# Editing a nanobody against a Psychrobacter cupin

Let's begin with a tryptophan. It sits on a strand of our target, a cupin domain-containing protein from Psychrobacter, and offers the largest ring system in the site. Hydrophobic residues line the other strands, and acidic ones lie around them.

The target, possibly one domain of the full protein: MSSDETQHVVIDTYKDANWQQQGNRNICPLFSDGVEHVSLQRIDAGELLFTETIHGGAEILVVAGELIEGKQVYQQDSWIRLPIDINVQIKAGVEGATIYLKTGHLNHVIGLDIQEA

Our starting binder, a nanobody of 113 residues: QVQLQESGGGLVQPGGSLRLSCAASGTSISGNAMGWYRQAPGKERELVASILDEDIALYAESVEGRFTISRDNVKNTLYLQMNSLKPEDTAMYYCRDFPDNSWGQGTQVTVSS

A model of the two together, with the target as the first chain:
Amino acid sequence: MSSDETQHVVIDTYKDANWQQQGNRNICPLFSDGVEHVSLQRIDAGELLFTETIHGGAEILVVAGELIEGKQVYQQDSWIRLPIDINVQIKAGVEGATIYLKTGHLNHVIGLDIQEA
Amino acid sequence: QVQLQESGGGLVQPGGSLRLSCAASGTSISGNAMGWYRQAPGKERELVASILDEDIALYAESVEGRFTISRDNVKNTLYLQMNSLKPEDTAMYYCRDFPDNSWGQGTQVTVSS
């Protein structure tokens, strides 16, 4: 019994529990408080990870496959941290990629919504 | 800058259990994404378990259901509980703090029948 303790959420990235098709991407939402969003995502081969400016930063773990940014290859188990207000051209490699993606978390630190609606 | 030191490795029979510890010093690891990696001789290093937020853990398929990652923020220590160990789990195990890109020196786990 651990009602007062933090519980681990174990997400099986190799099973399809909680995976949802959203557009042309499979997403497994993990957490959101309206500012910060955390998910697992399956990215099809060659697909861009981000199609718009990253306003609140991003943290990425490559769970399977690889990501490519120009000549840089981010193999499985790579950790990538992106700052606020950056445009990047990161895409999944030839076999696609599965990633953990956290966005918006730096808006908590700054105390501002850097992007207005 | 965080400094990490692993312990708890050893020799164990198949089906046995071990708990690895990763004691952190220099700064708090609370809230940091962290992971346990392993490297067997002649193999590439692989991530076997990660704690990516206080409530989110991911596991490699080969260890899912057998390994549990956890963190004690009071003791500033990351743990890996390894159950139902198999000979293929034999490796040097490393703790990593992702934001600081800090690694420990590793602790050897040997599963031998």
């Amino acid at each position: 019994m651990s009602s007062d303790e933090t519980q681990h959420v174990v997400i099986d990235t190799y099973k399809d529990a909680n995976w949802q098709q959203q557009g042309n991407r499979n997403i497994c939402p993990l957490f959101s408080d309206g500012v910060e969003h955390v998910s697992l995502q399956r990215i099809d081969a060659g697909e861009l990870l981000f199609t718009e400016t990253i306003h609140g930063g991003a943290e990425i773990l490559v769970v399977a496959g690889e990501l490519i940014e120009g000549k840089q290859v981010y193999q499985q188990d790579s950790w990538i941290r992106l700052p606020i207000d950056i445009n990047v051209q990161i895409k999944a490699g030839v076999e696609g990629a599965t990633i953990y993606l956290k966005t918006g978390h730096l808006n908590h630190v700054i105390g501002l919504d850097i992007q207005e609606a | 800058q965080v400094q990490l030191q692993e312990s708890g490795g050893g020799l164990v029979q198949p089906g046995g259990s071990l708990r690895l510890s990763c004691a952190a010093s220099g700064t708090s690891i609370s809230g940091n994404a962290m992971g346990w990696y392993r490297q067997a001789p002649g193999k590439e290093r692989e991530l076997v378990a990660s704690i990516l937020d206080e409530d989110i853990a991911l596991y490699a398929e080969s260890v899912e259901g057998r390994f549990t990652i956890s963190r004690d923020n009071v003791k500033n220590t990351l743990y890996l509980q390894m159950n139902s160990l198999k000979p293929e789990d034999t490796a040097m195990y490393y703790c990593r703090d992702f934001p600081d890109n800090s690694w420990g020196q590793g602790t050897q786990v040997t599963v031998s029948s």

Every structure and binding effect we discuss is a computed prediction, with no measurement behind it. Numbering runs sequentially along each chain and follows no antibody scheme.

That tryptophan is Trp79, and the binder meets it with Ala33 in CDR1 and Phe98 in CDR3. CDR2 lies across the hydrophobic strands, while the framework's Tyr37 and Leu47 reach the target's Asp77. A script chooses each edit and applies it to the current lead, the best design so far.

## Aspartate in place of Phe98

We start in CDR3, swapping the ring that rests on the target's Trp79 for aspartate. Predicted binding is far weaker, and the variant finds no reliable docking position. A small, charged side chain is probably a poor cover for a broad aromatic face.

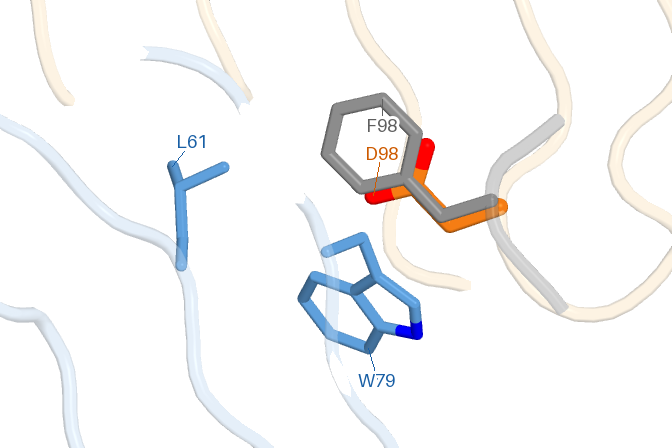
Aspartate in place of Phe98, laid onto the earlier pose by the target's Leu61 and Trp79, with the old side chain gray, the new one orange and target residues blue. Dashes in these pictures mark polar contacts in a single prediction; some don't hold up in repeat predictions, and the text doesn't count them.

## Tyrosine in place of Leu58

In CDR2, Leu58 nestles against the target's Ile11 and Leu40. With tyrosine here, the variant comes out far behind in the prediction. Its placement is uncertain, but a long, rigid ring with a polar tip may not fit where leucine does.

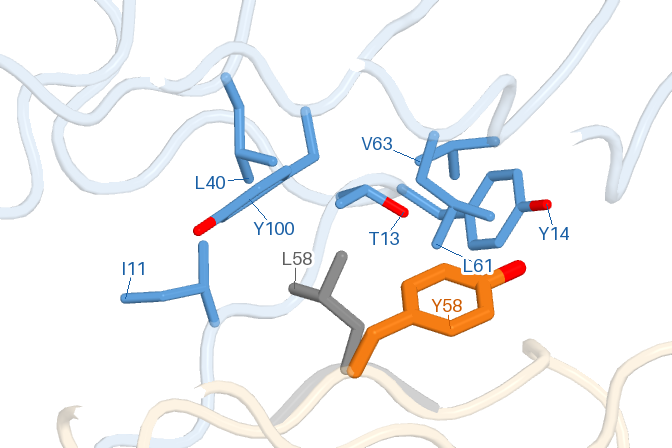
Tyrosine in place of Leu58, laid onto the earlier pose near target residues including Ile11, Leu40 and Tyr100.

## Valine in place of Phe98

What about valine, a small hydrophobic residue, where Phe98 meets the target's Trp79? This is a much poorer predicted binder, with no dependable binding mode. Hydrophobicity alone seems insufficient, and valine has little of the ring's reach.

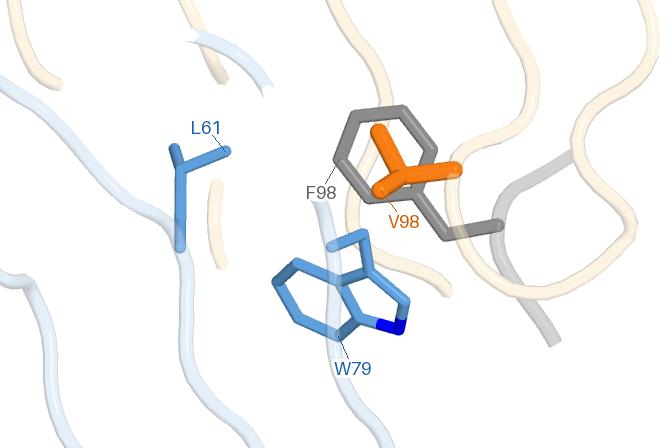
Valine in place of Phe98, beside the target's Leu61 and Trp79.

## Phenylalanine in place of Leu52

Leu52, in CDR2, touches the target's Leu61 and Tyr100 and makes a backbone hydrogen bond with the latter. Put phenylalanine there and the modelled interaction gets stronger, making this the current lead.

The ring lies against Tyr100, although the hydrogen bond and the Leu61 contact drop away. Elsewhere, the binder's Asp53 gains a salt bridge with the target's Lys102, and its Leu58 reaches the target's Thr13. The benefit may come from both aromatic pairing and a resettled loop.

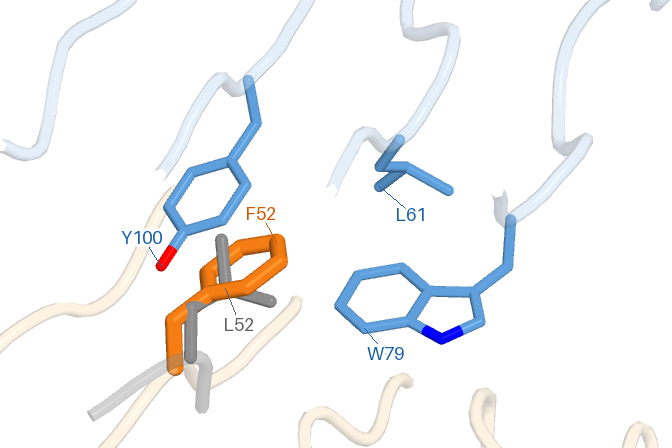
Phenylalanine in place of Leu52, with the target's Leu61, Trp79 and Tyr100.

## Methionine in place of Phe98

In the current lead, Phe98 touches the target's Leu61 as well as Trp79. Methionine in its place is expected to reduce affinity sharply, and the complex cannot be modelled with assurance. Methionine has length and hydrophobicity, so what it lacks may be a flat, rigid face.

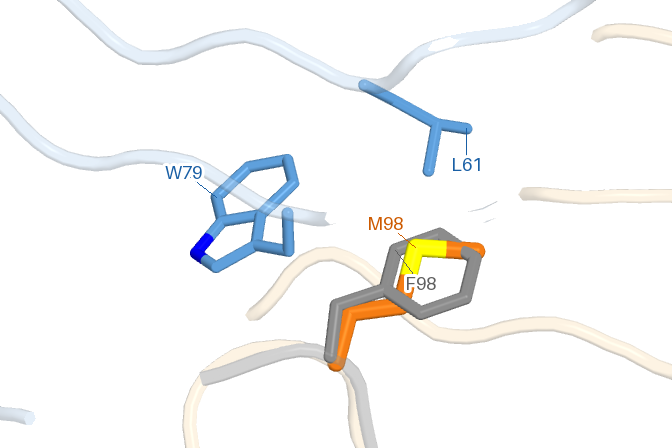
Methionine in place of Phe98, laid onto the earlier pose beside the target's Leu61 and Trp79.

## Proline in place of Ala57

Ala57, in CDR2, only grazes the target's Val9, Val10 and Ile11. The proline variant falls well behind in the prediction and has no trustworthy pose. Such light contacts hardly explain this. More likely, proline's constrained backbone and missing amide hydrogen disturb the stretch carrying the binder's Ile56 and Leu58.

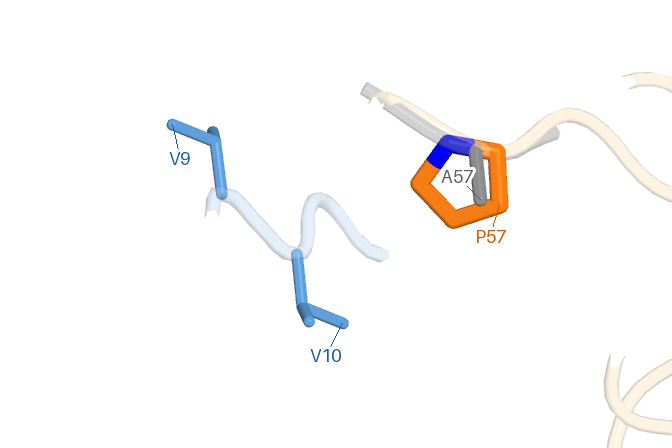
Proline in place of Ala57, next to the target's Val9 and Val10.

## Isoleucine in place of Tyr59

Further along CDR2, Tyr59 leans on the target's Val10. With isoleucine, predicted binding is about the same, so the current lead stays.

The binder shifts, and Ile59 meets the target's Asp12. The binder's Arg19 gains a salt bridge to the target's Glu5, and its Arg71 a backbone hydrogen bond with the target's His8, while its Glu61 leaves the target's Tyr14. These gains and losses may simply cancel.

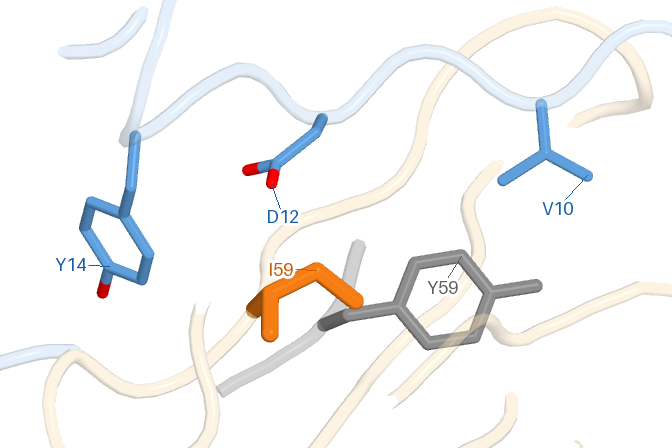
Isoleucine in place of Tyr59, with the target's Val10, Asp12 and Tyr14.

## Tyrosine in place of Phe52

Now we add just a hydroxyl to the ring that contacts the target's Tyr100. The modelled interaction gets far weaker, with no clear docking arrangement. Perhaps the ring's tip has no room to spare, or the hydroxyl would be buried without a hydrogen-bond partner.

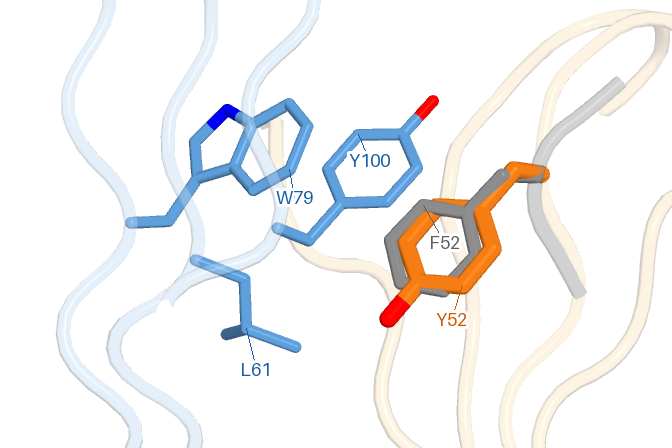
Tyrosine in place of Phe52, laid onto the earlier pose among the target's Leu61, Trp79 and Tyr100.

## Serine in place of Ile56

Ile56, in CDR2, sits against the target's Leu30 and Val38. Serine here makes a far poorer predicted binder, one that cannot be placed reliably. Being small and polar, it presumably leaves that hydrophobic patch unfilled.

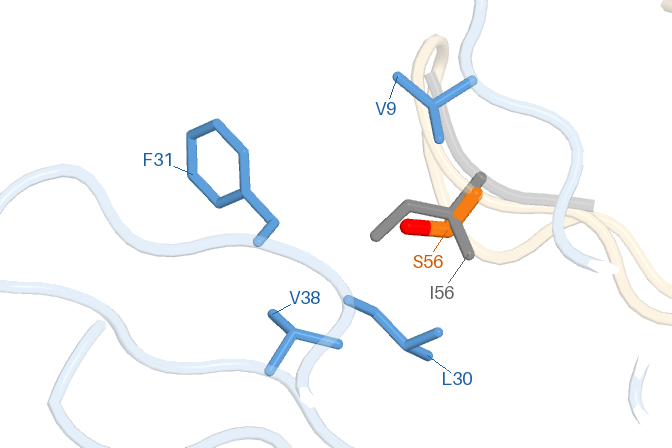
Serine in place of Ile56, laid onto the earlier pose near the target's Leu30, Phe31 and Val38.

## Isoleucine in place of Phe52

Back at the target's Tyr100, we exchange the binder's ring for isoleucine. Predicted binding is much weaker, and the pose is left in doubt. Leucine, its isomer, serves here in the starting design, so shape probably matters: isoleucine branches right beside the backbone, whereas leucine and phenylalanine carry their bulk further out.

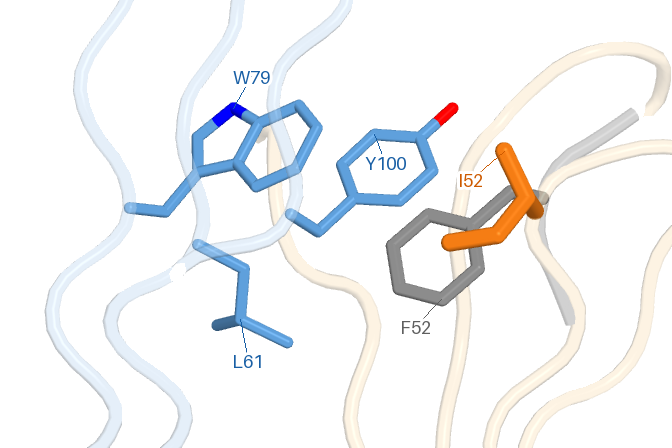
Isoleucine in place of Phe52, laid onto the earlier pose with the target's Leu61, Trp79 and Tyr100.

## Methionine in place of Ile56

Methionine offers the target's Leu30 and Val38 an unbranched chain about the size of the isoleucine they normally touch. The variant comes out a long way behind in the prediction, without a credible docked structure. This patch may need a compact, branched shape as well as hydrophobicity.

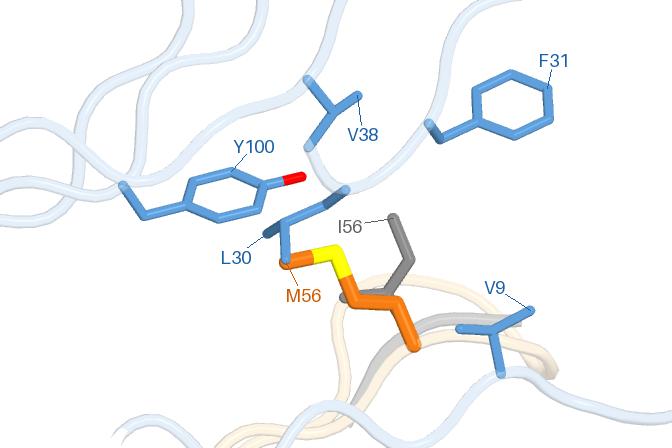
Methionine in place of Ile56, laid onto the earlier pose near target residues including Leu30, Val38 and Tyr100.

## Tryptophan in place of Ile56

Suppose the same contact with the target's Leu30 and Val38 is given a much larger side chain. Tryptophan is expected to reduce affinity greatly, and no convincing pose emerges. It is probably too bulky, which, together with serine and methionine, suggests a close fit around isoleucine.

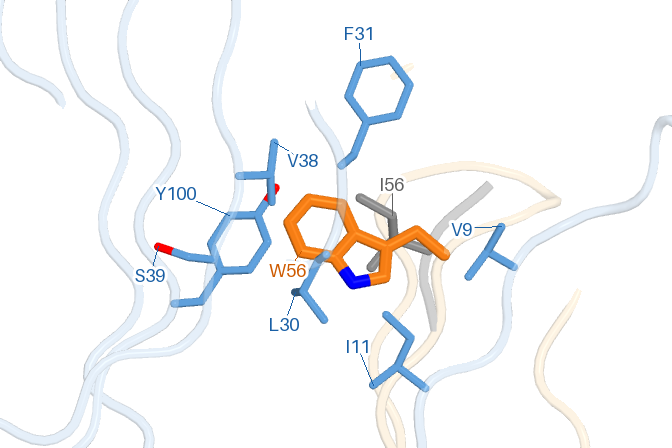
Tryptophan in place of Ile56, laid onto the earlier pose among target residues including Leu30, Phe31 and Val38.

## Histidine in place of Phe98

Histidine keeps a flat ring where Phe98 contacts the target's Leu61 and Trp79. The modelled interaction gets much weaker, and the binder's position is unresolved. This ring is smaller and more polar, and the substitutions here collectively suggest a need for size, flatness and hydrophobicity at once.

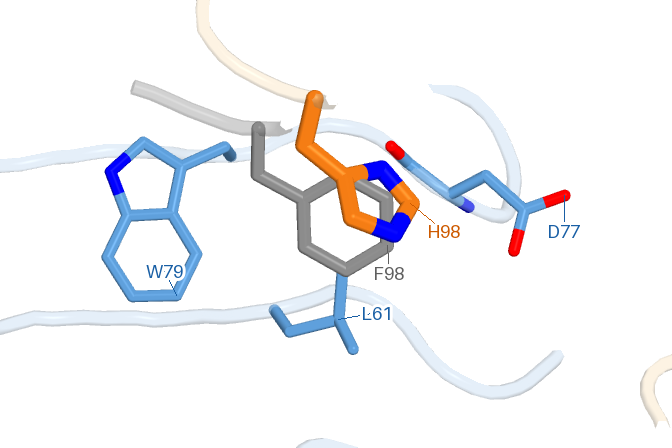
Histidine in place of Phe98, with the target's Leu61, Asp77 and Trp79.

## Lysine in place of Ala57

We return to Ala57, which skims the target's Val9, Val10 and Ile11, and try lysine. The variant comes out ahead in the prediction and becomes the current lead.

Lys57 only brushes the target's Val9, Ile11 and Asp12, while the binder's Glu61 picks up a contact with the target's Lys15. These contacts don't clearly explain the gain. A positive charge near Asp12 might help, though no salt bridge appears, and unlike proline, lysine keeps an ordinary backbone.

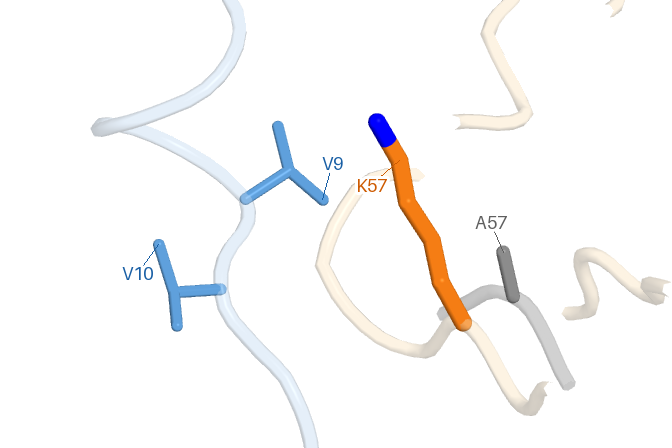
Lysine in place of Ala57, next to the target's Val9 and Val10.

## Histidine in place of Glu54

Glu54, in CDR2, makes only glancing contact with the target's Val9. Histidine here is expected to enhance affinity, and we carry it forward in the current lead.

His54 rests against the target's Phe31 and Glu36 and hydrogen-bonds to Glu36. A ring that can donate a hydrogen bond plausibly suits this aromatic and acidic pair. Removing a negative charge may help too, since the binder's Asp53 is already close to Glu36 in the starting design.

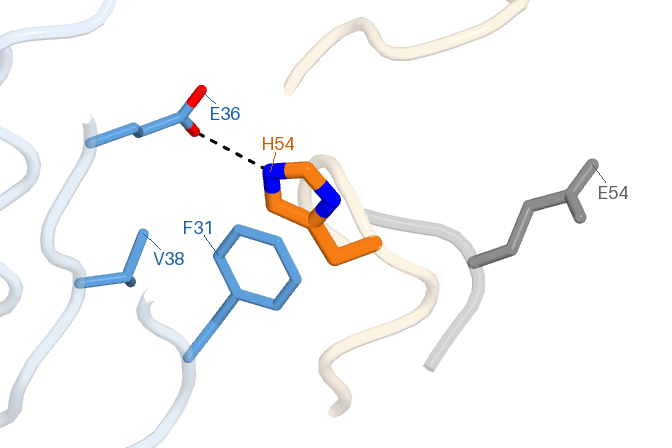
Histidine in place of Glu54, with the old binder laid onto the new pose by the target's Phe31, Glu36 and Val38.

## Glutamate in place of Ser30

Over in CDR1, Ser30 has no lasting contact with the target. Glutamate leaves predicted binding essentially unchanged, and the edit is not kept. It finds no steady partner either, so its charge probably stays in solvent.

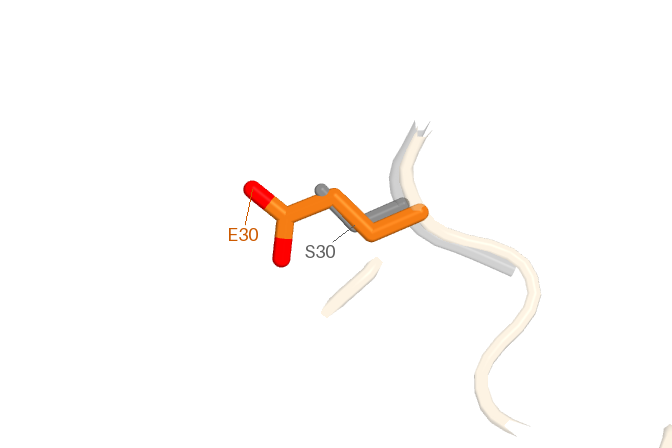
Glutamate in place of Ser30, with no target residue close enough to draw.

## Serine in place of Asp100

The binder's Asp100, in CDR3, also makes no persistent target contact. The serine variant comes out level in the prediction, and we keep the current lead. Although the pose moves, Ser100 stays clear of the target, suggesting that this side chain contributes little.

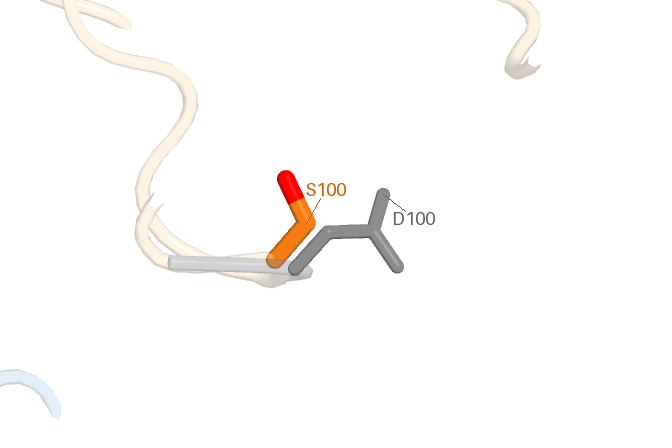
Serine in place of Asp100, with no target residue near enough to show.

## Arginine in place of Lys57

In the current lead, Lys57 lightly touches the target's Val10, Ile11 and Asp12. With arginine, the modelled interaction is about as strong, so lysine stays. Arg57 forms a hydrogen bond with Asp12, but from backbone to backbone, and it brings no evident advantage. Either long, positive side chain seems to serve.

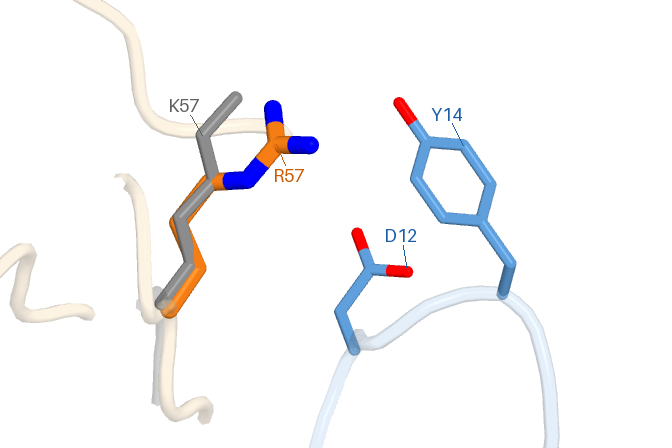
Arginine in place of Lys57, beside the target's Asp12 and Tyr14.

## What this target wants from a binder

The best design carries three edits, all in CDR2: phenylalanine in place of Leu52, histidine in place of Glu54 and lysine in place of Ala57. Its predicted binding is far stronger than the starting design's, and its interface is modelled with confidence.

Here is its sequence: QVQLQESGGGLVQPGGSLRLSCAASGTSISGNAMGWYRQAPGKERELVASIFDHDIKLYAESVEGRFTISRDNVKNTLYLQMNSLKPEDTAMYYCRDFPDNSWGQGTQVTVSS

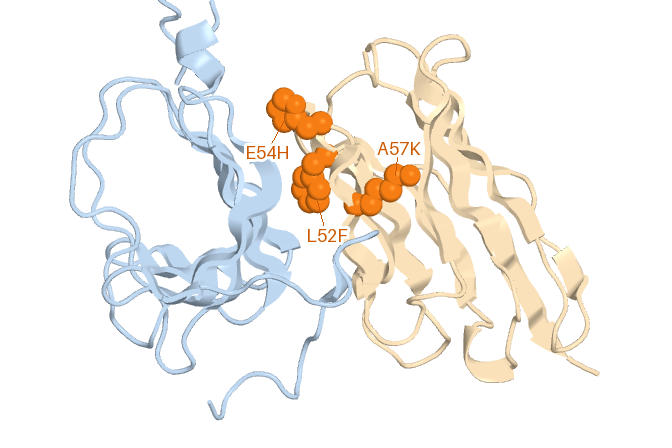
The whole final complex, with the target pale blue, the binder pale orange and the side chains that differ from the start as orange spheres.

The predictions favor a closely fitted hydrophobic center. They want phenylalanine at binder position 98, against the target's Leu61 and Trp79, and again at 52, which in this design touches the target's Leu61 and Tyr100. They also favor keeping the binder's Ile56 on the target's Leu30 and Val38, and its Leu58 on the target's Leu40.

Around that center, they favor histidine at binder position 54, facing the target's Phe31 and Glu36, and lysine or arginine at 57. The modelled interface also pairs the binder's Asp53 with the target's Lys102, its Ala33 with the target's Trp79, and its Tyr37 and Arg96 with the target's Asp77, though no variant tests these positions. Binder positions 30, 59 and 100 each tolerate the one substitution tried.

What should we avoid? The predictions disfavor polar or aliphatic replacements for the binder's Phe98, tyrosine or isoleucine at 52, a change of size or shape at 56, proline at 57 and tyrosine at 58. At the center of this site, even a chemically similar residue can carry a large predicted cost, so match shape as carefully as hydrophobicity.